# Mutating a minibinder against a Burkholderiales peptidylprolyl isomerase

The target is a peptidylprolyl isomerase from Burkholderiales, or possibly one domain of it.

Target sequence: MRHRIQCPRAAAACTAAVLLCACTSTSPQVTDDEVRREYDRVVAQAYSGKEYDVRHILVQTRGQAEAGLRRIKSGEPFAQVAMDLSADPGSNQNGGELGWILPDHFVPEFSRAMVSLDPSGMTAEPVPTRFGWHIIEVTRVRNPSPPPFDEVKDRLAERLRQGKARSPANVPR

Starting binder sequence: EEEDEEFEVDEEFLGKYFGKEFLKKVRKLKKENKKKGKKKGKLTLKEFQELFKDHPLYGEMNRKSMKVFLLRYFLSQ

Predicted structure:
Amino acid sequence: MRHRIQCPRAAAACTAAVLLCACTSTSPQVTDDEVRREYDRVVAQAYSGKEYDVRHILVQTRGQAEAGLRRIKSGEPFAQVAMDLSADPGSNQNGGELGWILPDHFVPEFSRAMVSLDPSGMTAEPVPTRFGWHIIEVTRVRNPSPPPFDEVKDRLAERLRQGKARSPANVPR
Amino acid sequence: EEEDEEFEVDEEFLGKYFGKEFLKKVRKLKKENKKKGKKKGKLTLKEFQELFKDHPLYGEMNRKSMKVFLLRYFLSQ
Repeated sequence: MRHRIQCPRAAAACTAAVLLCACTSTSPQVTDDEVRREYDRVVAQAYSGKEYDVRHILVQTRGQAEAGLRRIKSGEPFAQVAMDLSADPGSNQNGGELGWILPDHFVPEFSRAMVSLDPSGMTAEPVPTRFGWHIIEVTRVRNPSPPPFDEVKDRLAERLRQGKARSPANVPR
Repeated sequence: EEEDEEFEVDEEFLGKYFGKEFLKKVRKLKKENKKKGKKKGKLTLKEFQELFKDHPLYGEMNRKSMKVFLLRYFLSQ
């Protein structure tokens, strides 16, 4: 009994215990190699293939699309015909512009027609999709330009940490 | 399903690329999520698919294509 009491190092033990407790970390860890592999995976997945600067006109019938094509071929600006006719509310007030897009983002029928066009090319015939009929113009084509690793690595690391933290119940024992 | 990926929502970016009508849909969904006690500023892949489902071009993006689209947006921040 006296041996357990003779060293009441409350101040030193409190100091040591506080220092040891303050050094403990509980955050999920990601390595530089994990972040690099995730970057390479995302770039291979999201920055593969060419990017297309596209505009389109969507209408409900083939005849409406053919009429739109005739207007454009007669010299009316594509943008004006898009504003007049297109049923796509996301692009019609912007002259039909979709911006820089990937083929994988669109339905296959649209994508096949789009990738077959040369720069500054327009579809010769209306393109059917389940949403109606499209006139498609590709203004420019470019190679993908992913952000450099150093510009995105911290955001990628944080996203990986969040993914690990969302599955704490699945940690094996 | 319960571990659906979440992505930050940048309204300035989405408004610039998809227009103000799309942005109204985004804001409405964020309001509904706030009433349900969900985290602010993030939407799941499923919620993004629902936002785009009636879009004449993006409405058929499967889950993988939507993720690619959102990853490009995320990396462009």

All structures and binding effects described here are predicted by computation, not measured.

1. The first candidate is E60→L + K64→P. In the starting binder, our initial incumbent, loop residue E60 rests against target V107 and forms a salt bridge with R130, while binder K64 in helix 4 grazes target Q45. The candidate should bind less avidly than the incumbent. It has no reliable pose, so its contacts are unknown. Leucine cannot keep the salt bridge and proline can distort a helix, so either mutation could be responsible. Both are dropped.

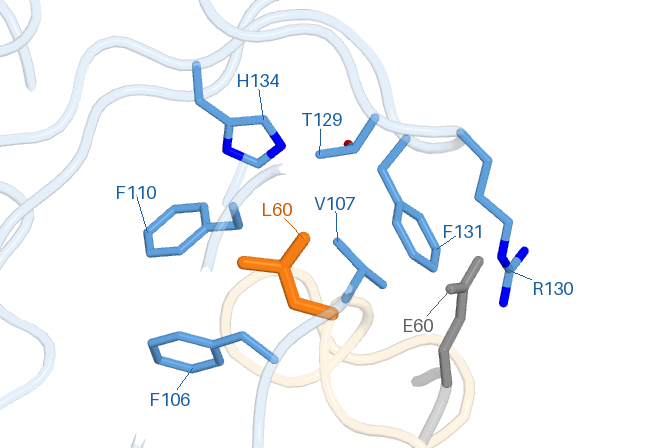
E60→L overlaid on the earlier design's pose near target V107, R130 and F131, with the old side chain gray, the new one orange and target residues blue. Each close-up shows one of several predicted models, with close polar atoms joined by dashes; only those that persist from model to model count as bonds in the text.

2. K64→Q + L71→Y changes two positions in helix 4, where K64 brushes target Q45 and L71 sits against target V42. The predicted takeaway is that binding holds steady, and the incumbent stays. Q64 remains at the edge of target Q45, while Y71 keeps the V42 contact and adds a hydrogen bond to target R41. Position 71 seems to have room for a ring, but an extra hydrogen bond need not help, since its partners must give up bonds to water.

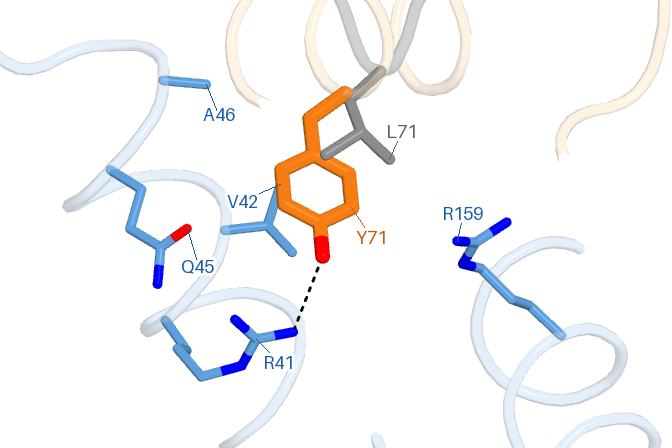
L71→Y beside target R41, V42 and Q45.

3. V68→L + R72→F also lies in helix 4. V68 touches target Q45 and A46. R72 lies against target A46, Y47 and L102, donates a hydrogen bond to the A46 backbone and forms a salt bridge with E51. The prediction: a far worse binder, which is discarded. No dependable pose emerges. Phenylalanine cannot supply arginine's polar bonds, and the larger leucine may crowd its site, but these effects cannot be separated here.

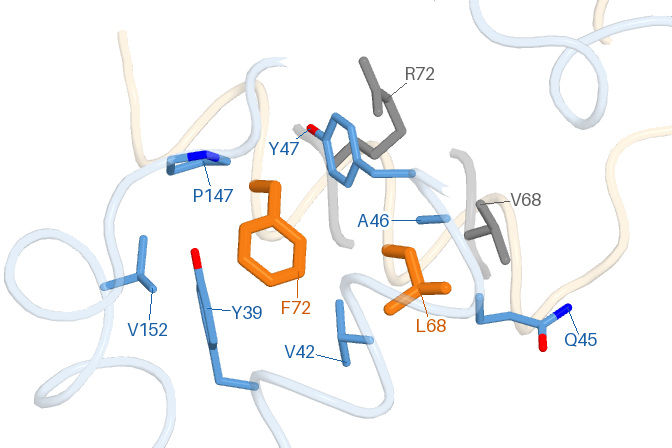
V68→L + R72→F with target V42, Q45, A46 and Y47.

4. G59→A adds a methyl group to a loop glycine that only skims target R130. This candidate should bind about as avidly as the incumbent and is not adopted. A59 now meets the ring of target F131, but this small nonpolar contact apparently adds little in this setting.

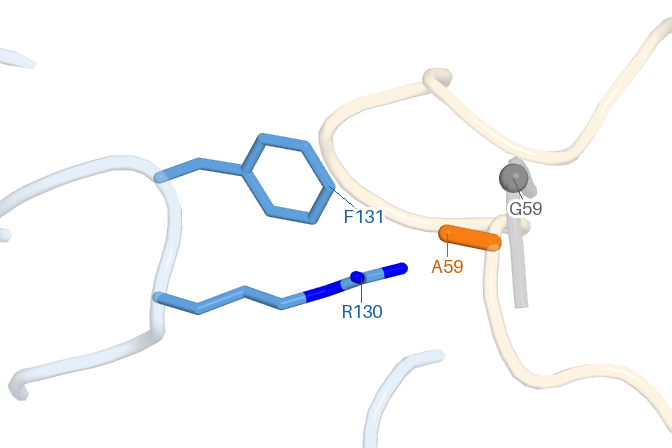
G59→A next to target R130 and F131.

5. S65→Q + K67→R returns to helix 4, where S65 hydrogen-bonds to the backbone of target D104 and K67 sits near the similarly positive target R41. The computed result is that binding improves, and both mutations enter the incumbent. Q65 lies against target D104, while R67 is also near a positive charge, target R159. Binder Y58 loses contact with target H105. Glutamine's longer reach may fit the surface better, though neither mutation can be credited alone.

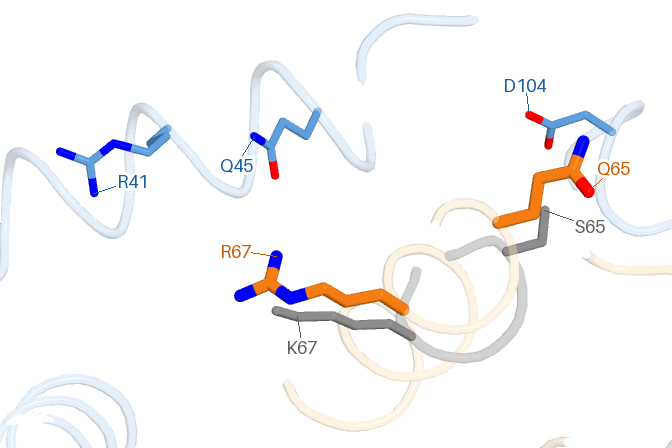
S65→Q + K67→R with target R41, Q45 and D104.

6. Q65→E + L75→Y alters that contact with target D104 and a helix 4 leucine nestled among target V42, P147, V152 and L156. The forecast: a much worse binder, so the incumbent stands. The candidate cannot be placed with confidence. Plausibly, glutamate is repelled by the acidic D104, tyrosine is too bulky and polar for the hydrophobic pocket, or both.

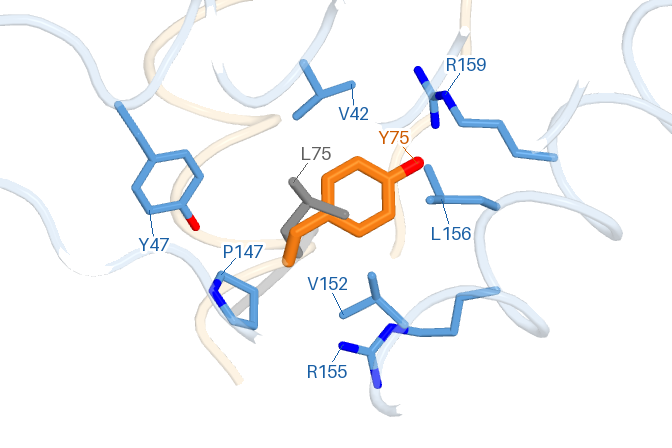
L75→Y among target V42, P147, V152 and L156.

7. F69→P + Q77→D replaces a helix 4 ring that leans on target H105, along with the binder's terminal residue, which scarcely reaches target R155. The candidate is expected to bind far less avidly than the incumbent and is set aside. Its pose is uncertain. Proline is the natural suspect, since it removes the aromatic contact and lacks the backbone NH that a helix needs, but D77 may contribute.

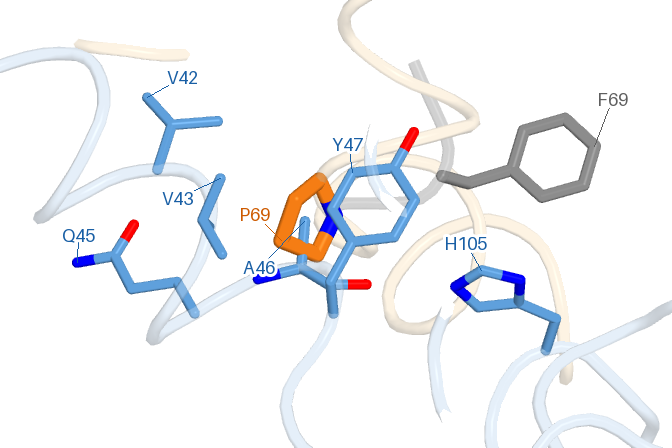
F69→P overlaid on the earlier design's pose, with target A46, Y47 and H105.

8. Y58→H swaps one ring for another at a loop position touching target F106. Here, predicted binding holds steady, and the incumbent keeps its tyrosine. H58 preserves the F106 contact and hydrogen-bonds to the backbone of target H105, while binder R72 now lies near the positive target R142. The smaller ring appears to be an adequate substitute.

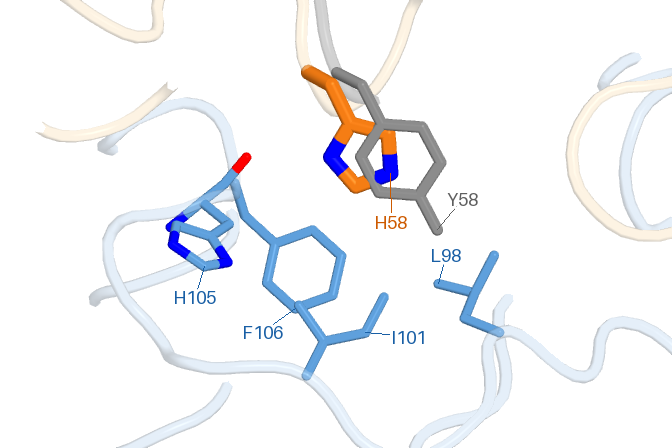
Y58→H beside target H105 and F106.

9. E6→W + R72→M involves strand 1 and helix 4. E6 makes a backbone hydrogen bond to target R159, and R72 bonds to target E51 and the A46 backbone while touching Y47 and L102. The modelled outcome: a far worse binder, which is not retained. W6 keeps its backbone bond and touches target Q162. M72 contacts target A46, Y47, L102 and H105 but makes neither polar bond. Elsewhere, binder E5 and G59 gain contacts while K42 and Q65 lose them. Together with candidate 3, this suggests that nonpolar bulk cannot replace arginine at 72, although each candidate carries a second mutation.

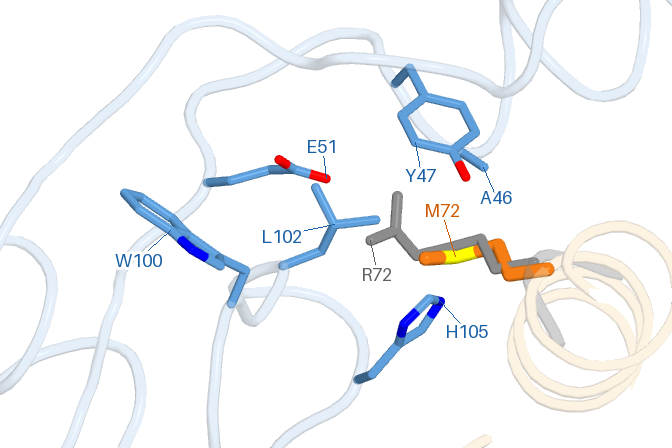
R72→M with target A46, Y47, E51 and L102.

10. Y17→K changes a helix 1 residue that has no consistent contact with the target. The candidate is predicted to bind more avidly than the incumbent and takes its place. K17 donates a hydrogen bond to the backbone of target L98. This mutation stands alone, so it earns the credit, probably because the long, flexible lysine reaches a carbonyl that tyrosine does not engage.

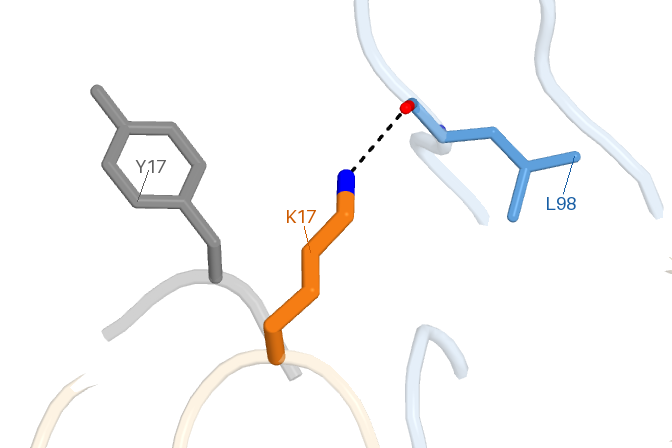
Y17→K next to target L98.

11. G59→A + E60→D changes adjacent loop residues. G59 lightly touches target V107 and R130. E60 contacts target V107 and P108 and pairs with R130, but also sits near the negative target E109. The takeaway is that predicted binding improves, and both mutations are carried forward. A59 meets target F131, and D60 keeps glutamate's favorable contacts without approaching E109, although binder K53 loses a backbone hydrogen bond to target R130. The shorter acid may relieve repulsion. G59→A alone changes little in candidate 4, which points to D60 or the combination, with the caveat that the surrounding sequence now differs.

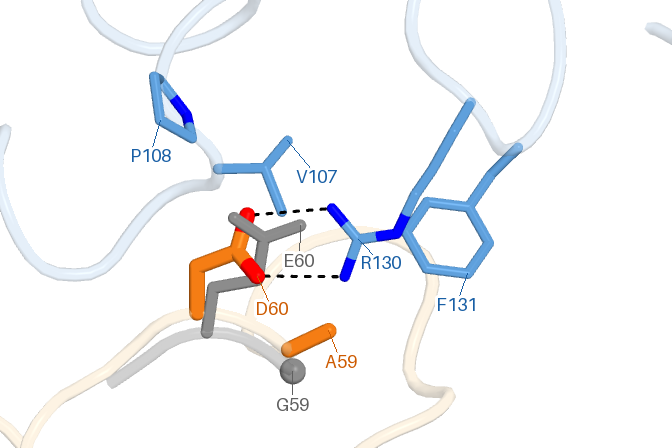
G59→A + E60→D with target V107, P108, R130 and F131.

12. K20→E reverses a charge in helix 2, at a position without lasting target contact. The prediction: essentially no change in binding, so K20 stays. E20 does not engage the target either, which probably explains why its charge matters so little.

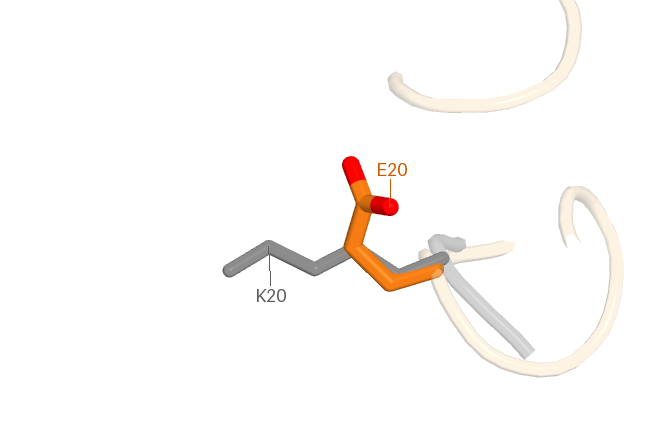
K20→E, with no target residue close enough to draw.

13. E2→D shortens an acidic loop residue near the binder's N-terminus that makes no stable target contact. The candidate should bind about as avidly as the incumbent, which remains in place. D2 likewise finds no partner, so this conservative swap presumably leaves the interface alone.

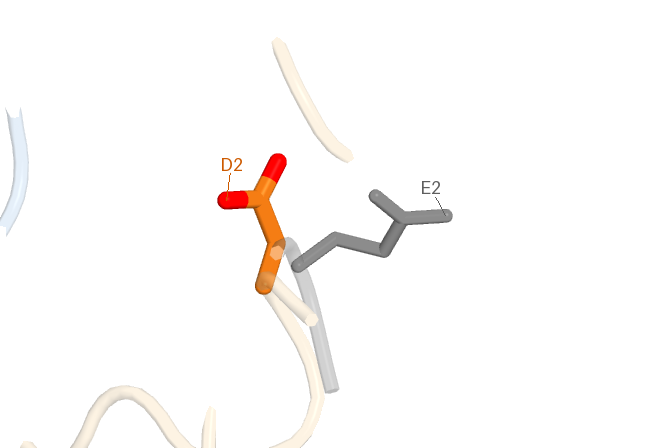
E2→D, with no target residue within drawing distance.

14. E6→V + K39→E removes one acid and introduces another. In strand 1, E6 has its backbone bond to target R159 and now a salt bridge with R166, while binder loop residue K39 has no regular target partner. Computed binding holds steady, and neither mutation is kept. V6 retains the backbone bond and rests on target R166, while E39 takes over the salt bridge. One acid may be compensating for the other.

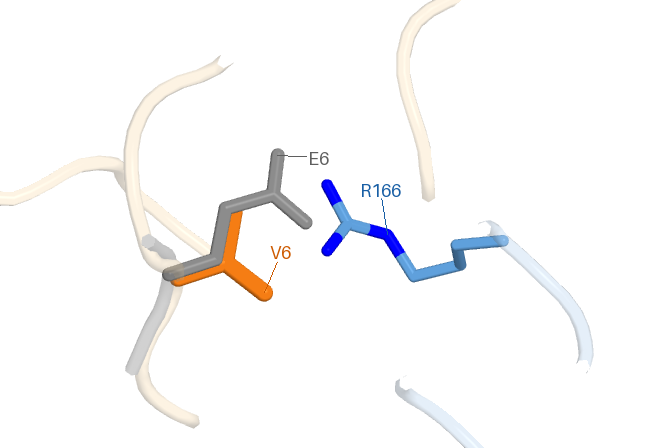
E6→V beside target R166.

15. Y58→I puts a branched aliphatic side chain in place of the loop ring that touches target F106. The expectation: a far worse binder, so tyrosine stays. I58 still reaches F106, but binder P56, A59 and D60 lose their contacts with target L58, F131 and V107, respectively. Since histidine is tolerated here, a flat ring may hold the loop in a shape that isoleucine disturbs.

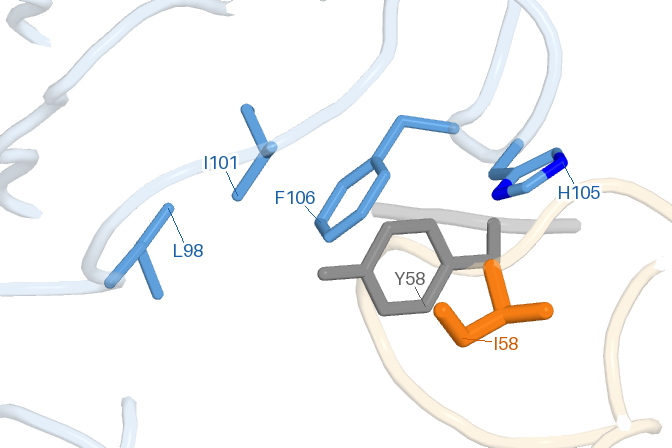
Y58→I with target L98, I101, H105 and F106.

The best design overall is candidate 11, carrying Y17→K + G59→A + E60→D + S65→Q + K67→R. It is predicted to bind far better than the starting binder, and its modelled interface is confident.

Final binder sequence: EEEDEEFEVDEEFLGKKFGKEFLKKVRKLKKENKKKGKKKGKLTLKEFQELFKDHPLYADMNRKQMRVFLLRYFLSQ

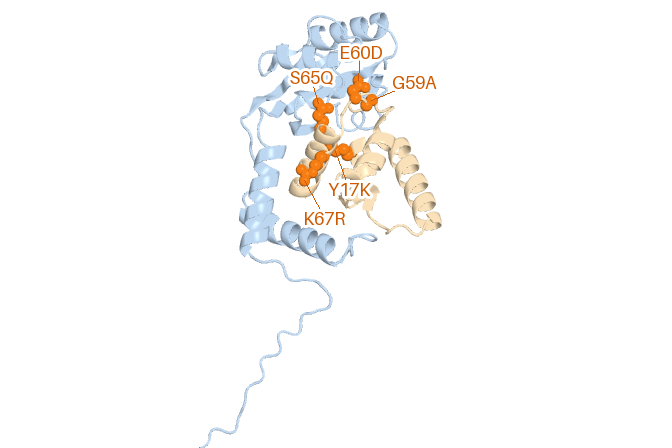
The final complex, with the target pale blue, the binder pale orange and side chains that differ from the start as orange spheres.

The predictions favor a binder that engages this target mainly through a loop and a helix. In the loop, P56 and L57 supply nonpolar side chains to a patch including target L58, L98, F106, F110 and F131. Position 58 appears to need an aromatic ring, and alanine at 59 is favored together with a short acid at 60 facing target R130.

In helix 4, hydrophobic residues at 68, 69, 71 and 75 cover target A46, H105, V42 and the pocket at V152 and L156. Arginine at 72 offers both a charge for target E51 and a hydrogen bond for the A46 backbone, and Q65 and R67 are favored as a pair. At the margins, lysine at 17 reaches the target's L98 backbone, and binder acids complement target R159 and R166.

The predictions argue against isoleucine at 58. With less certainty, because these mutations come in pairs, they also discourage proline in helix 4, nonpolar replacements at 60 or 72, an acid at 65, and extra bulk at 68 or 75.